# A nanobody against a Candidatus Accumulibacter regulatory protein

The target is a regulatory protein from Candidatus Accumulibacter, or possibly one domain of it, and the binder is a 125-residue nanobody. All structures and binding outcomes here are computed, and none has been measured.

Target sequence: MTASERKRAQRTRDRRAAIEAIGDEQNAPLHALLALLRRAETSEPAKRSAERAWAEIGRRYGFVTITK

Starting design: QVQLVESGGGSVQAGGSLRLSCAASGSTSRIAIMGWFRQAPGKEREGVAALAVGIGRTYYANSVKGRFTVSLDNAKNTVYLQMNSLKPEDTALYYCAAIALPSGGYSYGEPPAYWGQGTQVTVSA

Residues are numbered sequentially along each chain, without an antibody numbering scheme.

The starting design rests its three binding loops on a largely hydrophobic surface. CDR1 touches target Leu34, Ile57 and Phe63. CDR2 gathers around target Trp54 and reaches Leu37 and Arg38, while CDR3 meets target Leu30, His31, Leu34, Tyr61 and Phe63. Each variant is built on, and compared with, the best design so far, called the working design.

## 1. Ile33 to Tyr, Arg57 to Asn, Pro111 to Ile

Binder Ile33 in CDR1 touches target Ile57 and Phe63. Arg57 in CDR2 lies against target Leu37, Ala50 and Trp54, and Pro111 in CDR3 meets target Leu30.

The model reports greatly impaired binding, so the starting design stays. With no reliable placement for the variant, there are no new contacts to inspect. Tyrosine may crowd its site, or asparagine may be too short, but the three mutations cannot be separated.

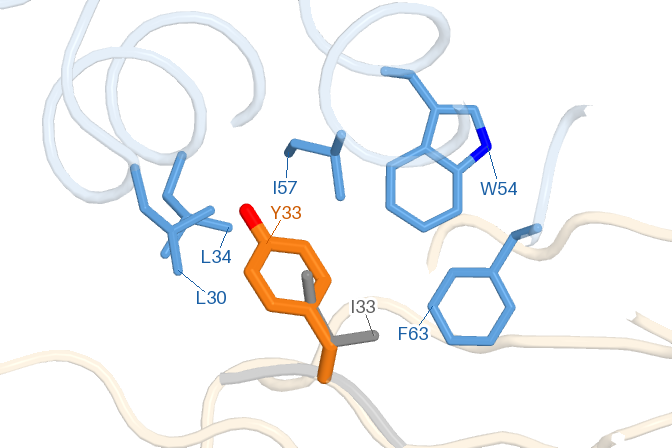
Ile33 to Tyr, laid onto the earlier pose near target Leu34, Ile57 and Phe63, with the old side chain gray, the new one orange and target residues blue. Each close-up shows one of several predicted models, with close polar atoms joined by dashes; a bond that most other predictions lack is treated as absent in the text.

## 2. Arg57 to Phe, Gly105 to Arg, Ala113 to Glu

Binder Arg57 again offers its contacts with target Leu37, Ala50 and Trp54. Gly105 and Ala113, in CDR3, make no lasting contact.

Predicted affinity rises, and this becomes the working design. The binder shifts, and Phe57 keeps all three partners while adding target Ala40. An aromatic ring plausibly suits this nonpolar patch better than a charged group. Arg105 and Glu113 stay off the target, though indirect effects remain possible.

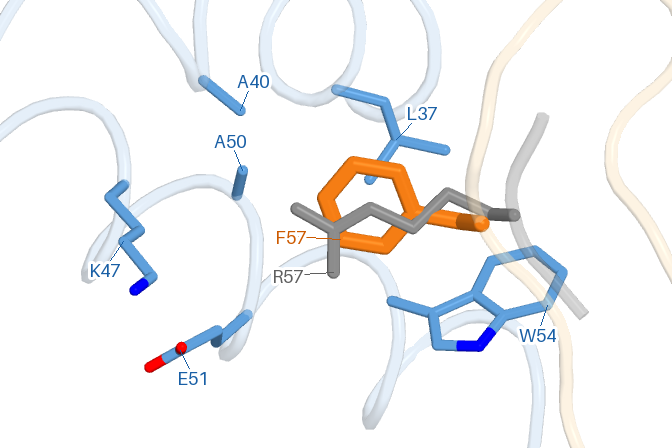
Arg57 to Phe among target Leu37, Ala40, Ala50 and Trp54.

## 3. Thr58 to Gly, Tyr59 to Phe

In CDR2, Thr58 makes a backbone hydrogen bond to target Trp54. Tyr59 covers target Trp54, Phe63 and Val64 and hydrogen-bonds to the Phe63 backbone.

With these mutations introduced, predicted binding weakens, and both are dropped. Gly58 loses steady contact, perhaps because glycine loosens the strand. Phe59 touches target Trp54 and Ile66 but gives up Phe63 and Val64, which may add to the cost.

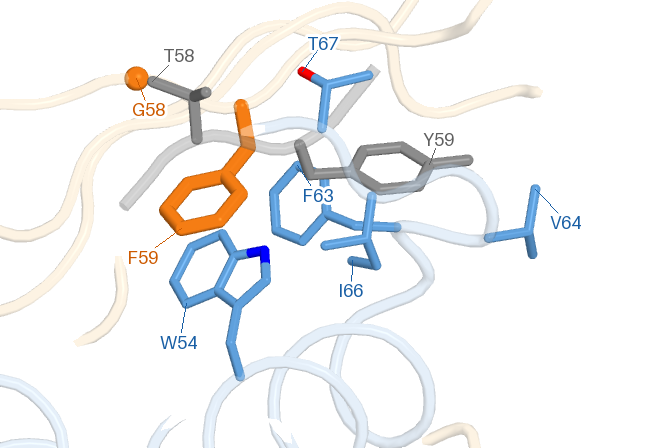
Tyr59 to Phe and Thr58 to Gly near target Trp54, Phe63, Val64 and Ile66.

## 4. Leu51 to Met, Thr58 to Trp, Leu101 to Trp

Leu51 in CDR2 grazes target Trp54, to which Thr58 is hydrogen-bonded. Leu101 in CDR3 rests on target Leu30, His31 and Leu34.

Per the model, this set impairs recognition, so it is set aside. Met51 and Trp58 behave like their predecessors. Trp101 now meets target Leu34 and Arg38 in a shifted pose, suggesting that its bulk displaces the loop. Other contacts appear, however, so the explanation is incomplete.

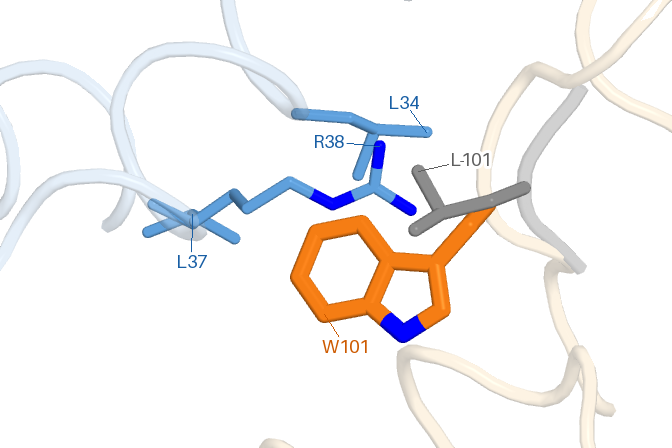
Leu101 to Trp near target Leu34, Leu37 and Arg38, with the old binder laid onto the new pose.

## 5. Ala32 to Val, Ala52 to Ser, Tyr108 to Asn

Ala32 in CDR1 only brushes target Leu30 and Leu34. Ala52 in CDR2 sits against target Trp54, and Tyr108 in CDR3 has no steady partner.

The model returns improved binding, and all three mutations carry forward. Val32 reaches target Leu34, Leu37 and Arg38, Ser52 stays on Trp54, and Asn108 remains free. As the pose shifts, a few contacts go, but binder Ile33 gains target Leu34 and Leu37, and Arg30 forms a salt bridge with target Asp14. Valine's extra methyl groups may fill space that alanine leaves empty, although its contribution is not isolated.

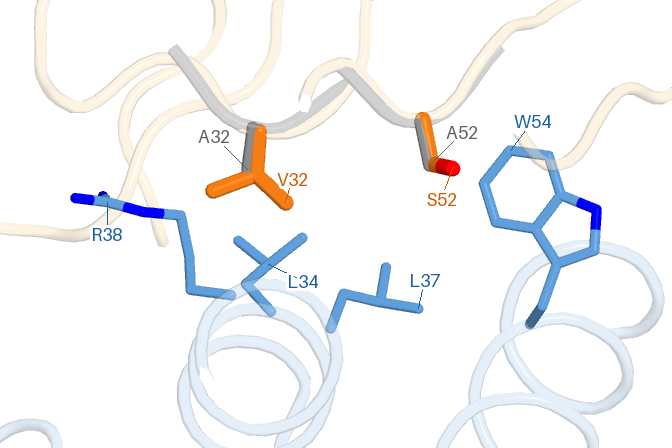
Ala32 to Val and Ala52 to Ser near target Leu34, Leu37, Arg38 and Trp54, with the old binder laid onto the new pose.

## 6. Ala50 to Phe, Ser52 to Phe, Tyr106 to His

In CDR2, binder Ala50 touches target Phe63 and Ser52 touches target Trp54. Tyr106 in CDR3 lies on target Arg13, Ala17 and His31 and hydrogen-bonds to Asp14.

Predicted affinity falls sharply, and the working design stands. The model cannot place the variant with confidence. Two rings replacing small side chains may leave too little room for the target's aromatics, and histidine may not reproduce tyrosine's reach.

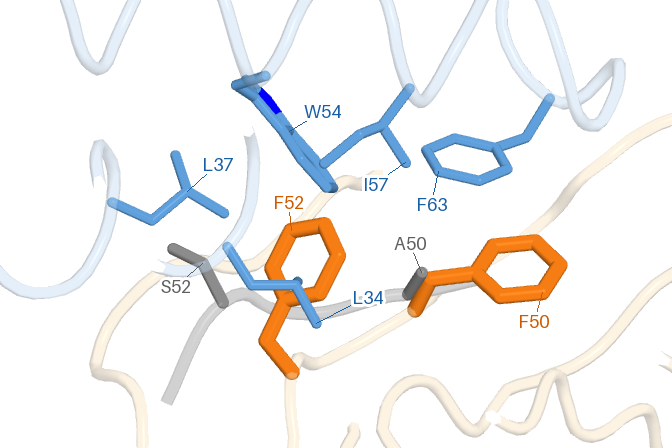
Ser52 to Phe and Ala50 to Phe near target Trp54, Ile57 and Phe63.

## 7. Leu101 to Glu, Ser103 to Gly, Tyr106 to Ser

All three lie in CDR3. Leu101 touches target Leu34 and Ala35, Ser103 skims target Gln10, and Tyr106 spans target Arg13, Asp14, Ala17 and His31.

Once these enter the working design, modelled binding weakens, so they are not kept. Glu101 forms a salt bridge with target Arg38 but approaches the like charge of Asp14. Gly103 and Ser106 lose contact, and binder Gly104 loses its backbone hydrogen bonds to target Gln10 and Arg13. One new charge pair apparently cannot repay these losses.

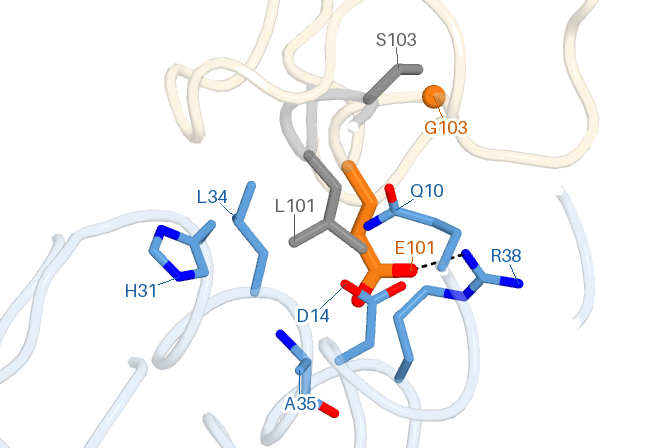
Leu101 to Glu and Ser103 to Gly near target Gln10, Asp14, Leu34 and Arg38.

## 8. Tyr59 to Val, Ile99 to Phe

Binder Tyr59 now covers target Trp54, Gly58 and Phe63 through Thr65, hydrogen-bonding to the backbone of Trp54, Ala55 and Gly58. Ile99 in CDR3 touches target Leu34 and Tyr61.

According to the model, the pair enhances recognition, giving a new working design. Val59 keeps target Trp54, Phe63, Val64 and Thr65 without those hydrogen bonds, while Phe99 scarcely reaches Leu34. Binder Ile31 gains a backbone hydrogen bond to target Arg38, but contacts from binder Ala50 and Glu113 disappear. The contacts do not readily explain the gain; compact valine may let the strand settle better.

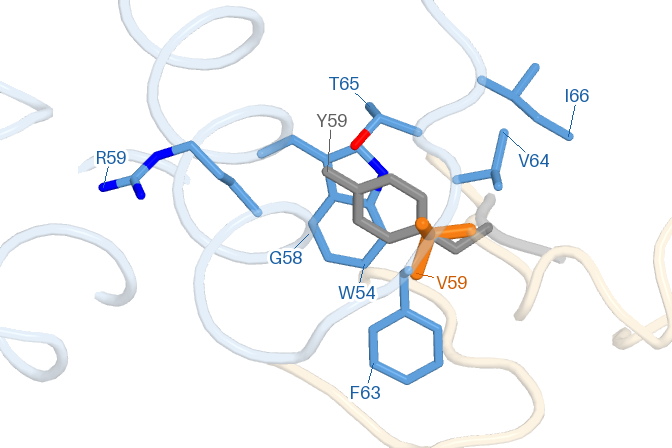
Tyr59 to Val beside target Trp54, Phe63, Val64 and Thr65.

## 9. Arg30 to Ser, Ser52 to Ala, Val59 to Tyr

Arg30 in CDR1 touches target Gln10 and pairs with Asp14. Ser52 and Val59 both meet target Trp54, with Val59 extending to Phe63 through Thr65.

The modelled result is much poorer binding, and the variant is discarded. Ser30 loses the salt bridge, while Ala52 still touches target Trp54. Tyr59 misses target Val64, and binder Tyr60 loses its backbone pairing with that residue. Both the missing charge and the disturbed strand are plausible causes.

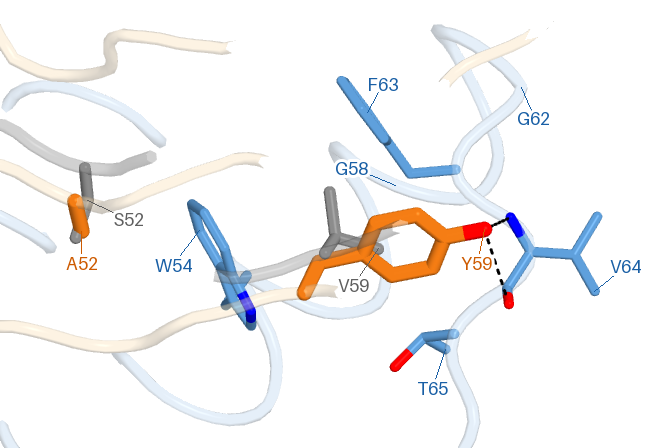
Val59 to Tyr and Ser52 to Ala near target Trp54, Phe63, Val64 and Thr65.

## 10. Leu51 to Phe, Phe57 to Ile

Binder Leu51 is marginal to the interface, whereas Phe57 spreads across target Leu37, Ala50, Glu51 and Trp54.

Computed affinity drops steeply, so neither mutation stays. Phe51 remains marginal. Ile57 retains only target Trp54, gaining a backbone hydrogen bond there as binder Thr58 loses its own. Hydrophobicity alone seems insufficient at 57, where a broad ring covers more surface.

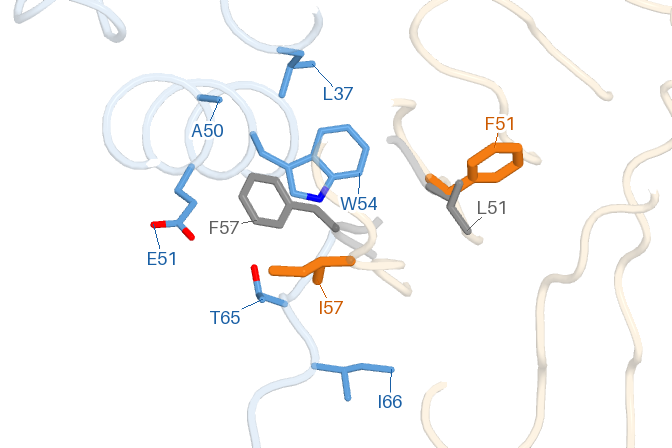
Phe57 to Ile and Leu51 to Phe near target Leu37, Ala50, Glu51 and Trp54.

## 11. Ala50 to Pro, Thr58 to Asn, Tyr106 to Asp

Binder Ala50 lightly touches target Trp54 and Phe63, and Thr58 makes backbone hydrogen bonds to target Trp54 and Ile66. Tyr106 contacts target Arg13, Asp14, Ala17, His31 and Ala35.

Introducing these lowers predicted binding, and the working design is unchanged. Pro50 meets target Phe63, but Asn58 loses both hydrogen bonds and Asp106 leaves the surface. A short, acidic side chain is probably a poor substitute for tyrosine beside target Asp14.

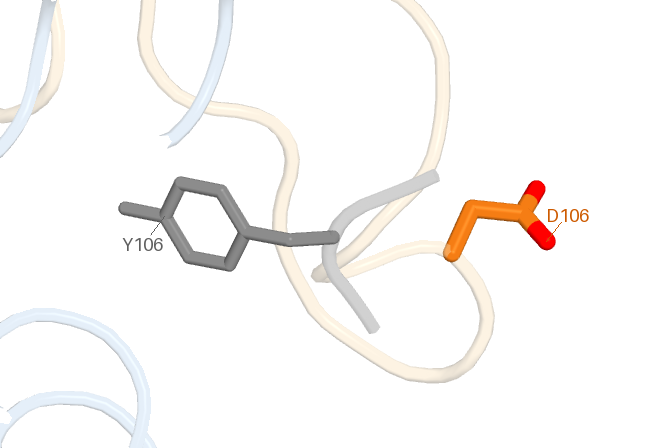
Tyr106 to Asp, with the old binder laid onto the new pose and no target residue near enough to draw.

## 12. Ile33 to Pro, Ser52 to Phe

Binder Ile33 nestles among target Leu34, Leu37, Trp54 and Ile57, and Ser52 adjoins the same tryptophan.

The model expects severely impaired recognition, and both are rejected. No dependable pose emerges. Proline may distort CDR1, and a second unplaceable variant carrying Phe52 suggests that space there is tight.

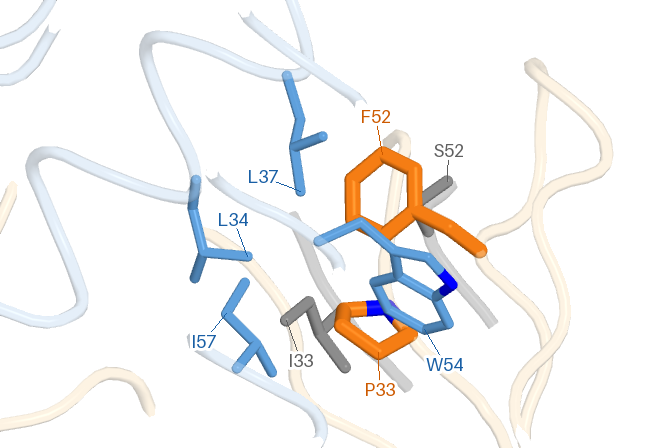
Ile33 to Pro and Ser52 to Phe near target Leu34, Leu37, Trp54 and Ile57.

## 13. Ser29 to Tyr, Leu101 to Ile, Gly104 to Asn

Ser29 in CDR1 hydrogen-bonds through its backbone to target Arg38. Leu101 touches target Leu34, Ala35 and Arg38, and the Gly104 backbone bonds to target Gln10 and Arg13.

The prediction is far weaker binding, so nothing carries forward. Tyr29 keeps its bond, and Ile101 loses target Ala35. Asn104 finds hydrogen bonds to target Arg6 and Arg13, but binder Tyr106 loses Arg13 and Asp14. A side chain at 104 may reshape the loop at its neighbor's expense.

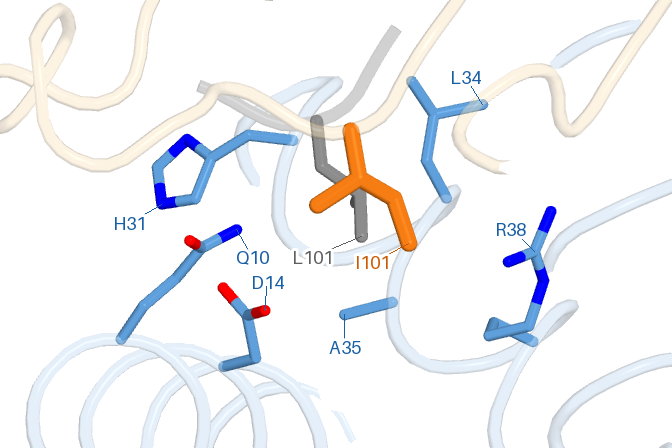
Leu101 to Ile near target Leu34, Ala35 and Arg38.

## 14. Phe57 to Val, Asn108 to Gly, Pro111 to Thr

Binder Phe57 covers its patch beside target Trp54. Asn108 grazes target His31, and Pro111 rests on target Leu30, His31 and Leu34.

Predicted affinity declines, and the variant is left behind. Val57 keeps only target Trp54, echoing isoleucine and again suggesting too little coverage. Gly108 loses contact. Thr111 hydrogen-bonds to the target His31 backbone, but binder Ser107 loses its bond to that residue.

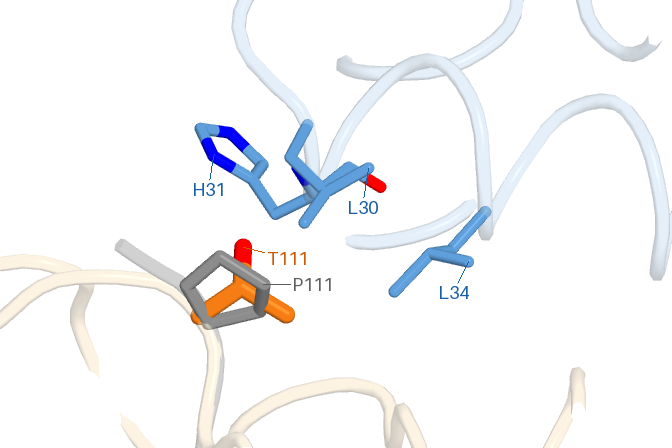
Pro111 to Thr beside target Leu30, His31 and Leu34.

## 15. Gly54 to Glu, Phe99 to Met, Ser103 to Thr

Each old residue makes only a glancing contact: binder Gly54 in CDR2 with target Glu41, Phe99 with Leu34, and Ser103 with Gln10.

With these in place, modelled binding is much weaker, so none is retained. Glu54 pairs with target Arg38, Met99 reaches target Tyr61 and Phe63, and Thr103 touches nothing steadily. The pose shifts, breaking the links from binder Ser29 to target Arg38 and from Arg30 to Asp14. The new contacts may pull CDR1 out of position.

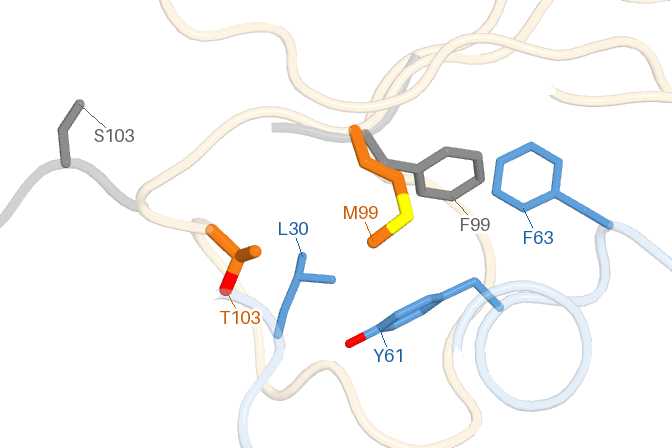
Phe99 to Met and Ser103 to Thr with target Leu30, Tyr61 and Phe63, the old binder laid onto the new pose.

## 16. Ser52 to Met, Ala100 to Leu, Gly104 to Gln

Binder Ser52 touches target Trp54, Ala100 in CDR3 skims target Leu34, and Gly104 bonds to target Gln10 and Arg13.

By the model's account, recognition suffers greatly, and the working design holds. Met52 adds target Leu37 as binder Ile55 loses it, and Leu100 remains peripheral. Gln104 loses both backbone bonds, and Tyr106 again parts from target Asp14, supporting the inference that this turn needs glycine.

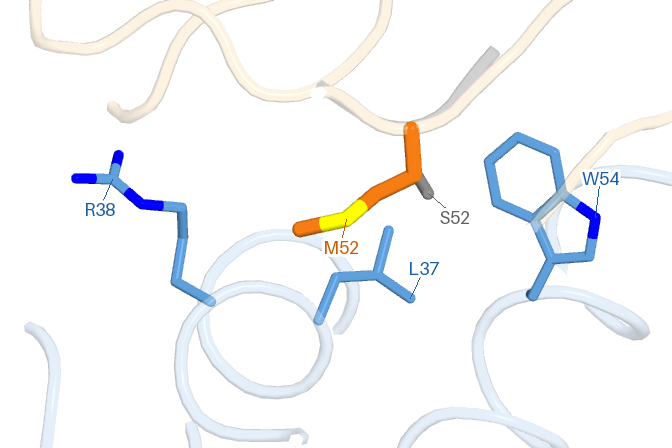
Ser52 to Met near target Leu37, Arg38 and Trp54.

## The final design and what this target wants

The best design is variant 8, which has a confidently modelled interface and is predicted to bind far better than the start. It carries Val32, Ser52, Phe57, Val59, Phe99, Arg105, Asn108 and Glu113.

Final design: QVQLVESGGGSVQAGGSLRLSCAASGSTSRIVIMGWFRQAPGKEREGVAALSVGIGFTVYANSVKGRFTVSLDNAKNTVYLQMNSLKPEDTALYYCAAFALPSGRYSNGEPPEYWGQGTQVTVSA

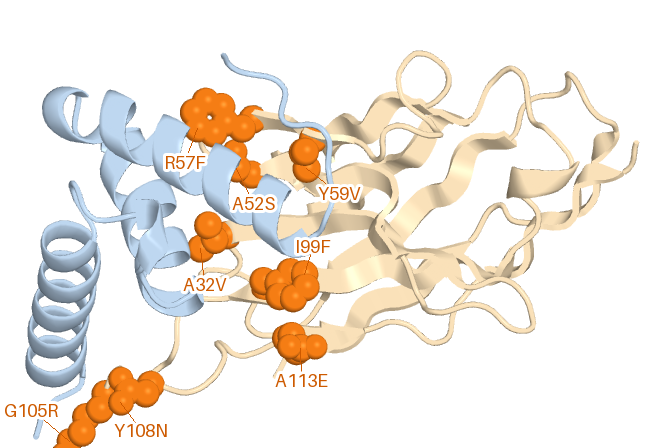
The final complex, with the target pale blue, the binder pale orange and side chains that differ from the start as orange spheres.

Because mutations arrive in groups, individual preferences are inferences. The predictions favor close hydrophobic coverage of target Leu34, Leu37 and Trp54: branched side chains at binder 32 and 33, a small residue at 52 and a broad ring at 57. Compact Val59, between Thr58 and Tyr60, accompanies backbone pairing with target Val64 and Ile66. Leu101 and Pro111 cover the stretch from target Leu30 to Arg38.

Around this core, the predictions favor Arg30 opposite target Asp14, glycine at 104 for backbone bonds to Gln10 and Arg13, and tyrosine at 106 to combine packing with a hydrogen bond to Asp14. They disfavor bulk at 52, shorter side chains at 57 and 106, any tested replacement of Gly104, and new salt bridges to target Arg38 that come at the cost of existing contacts.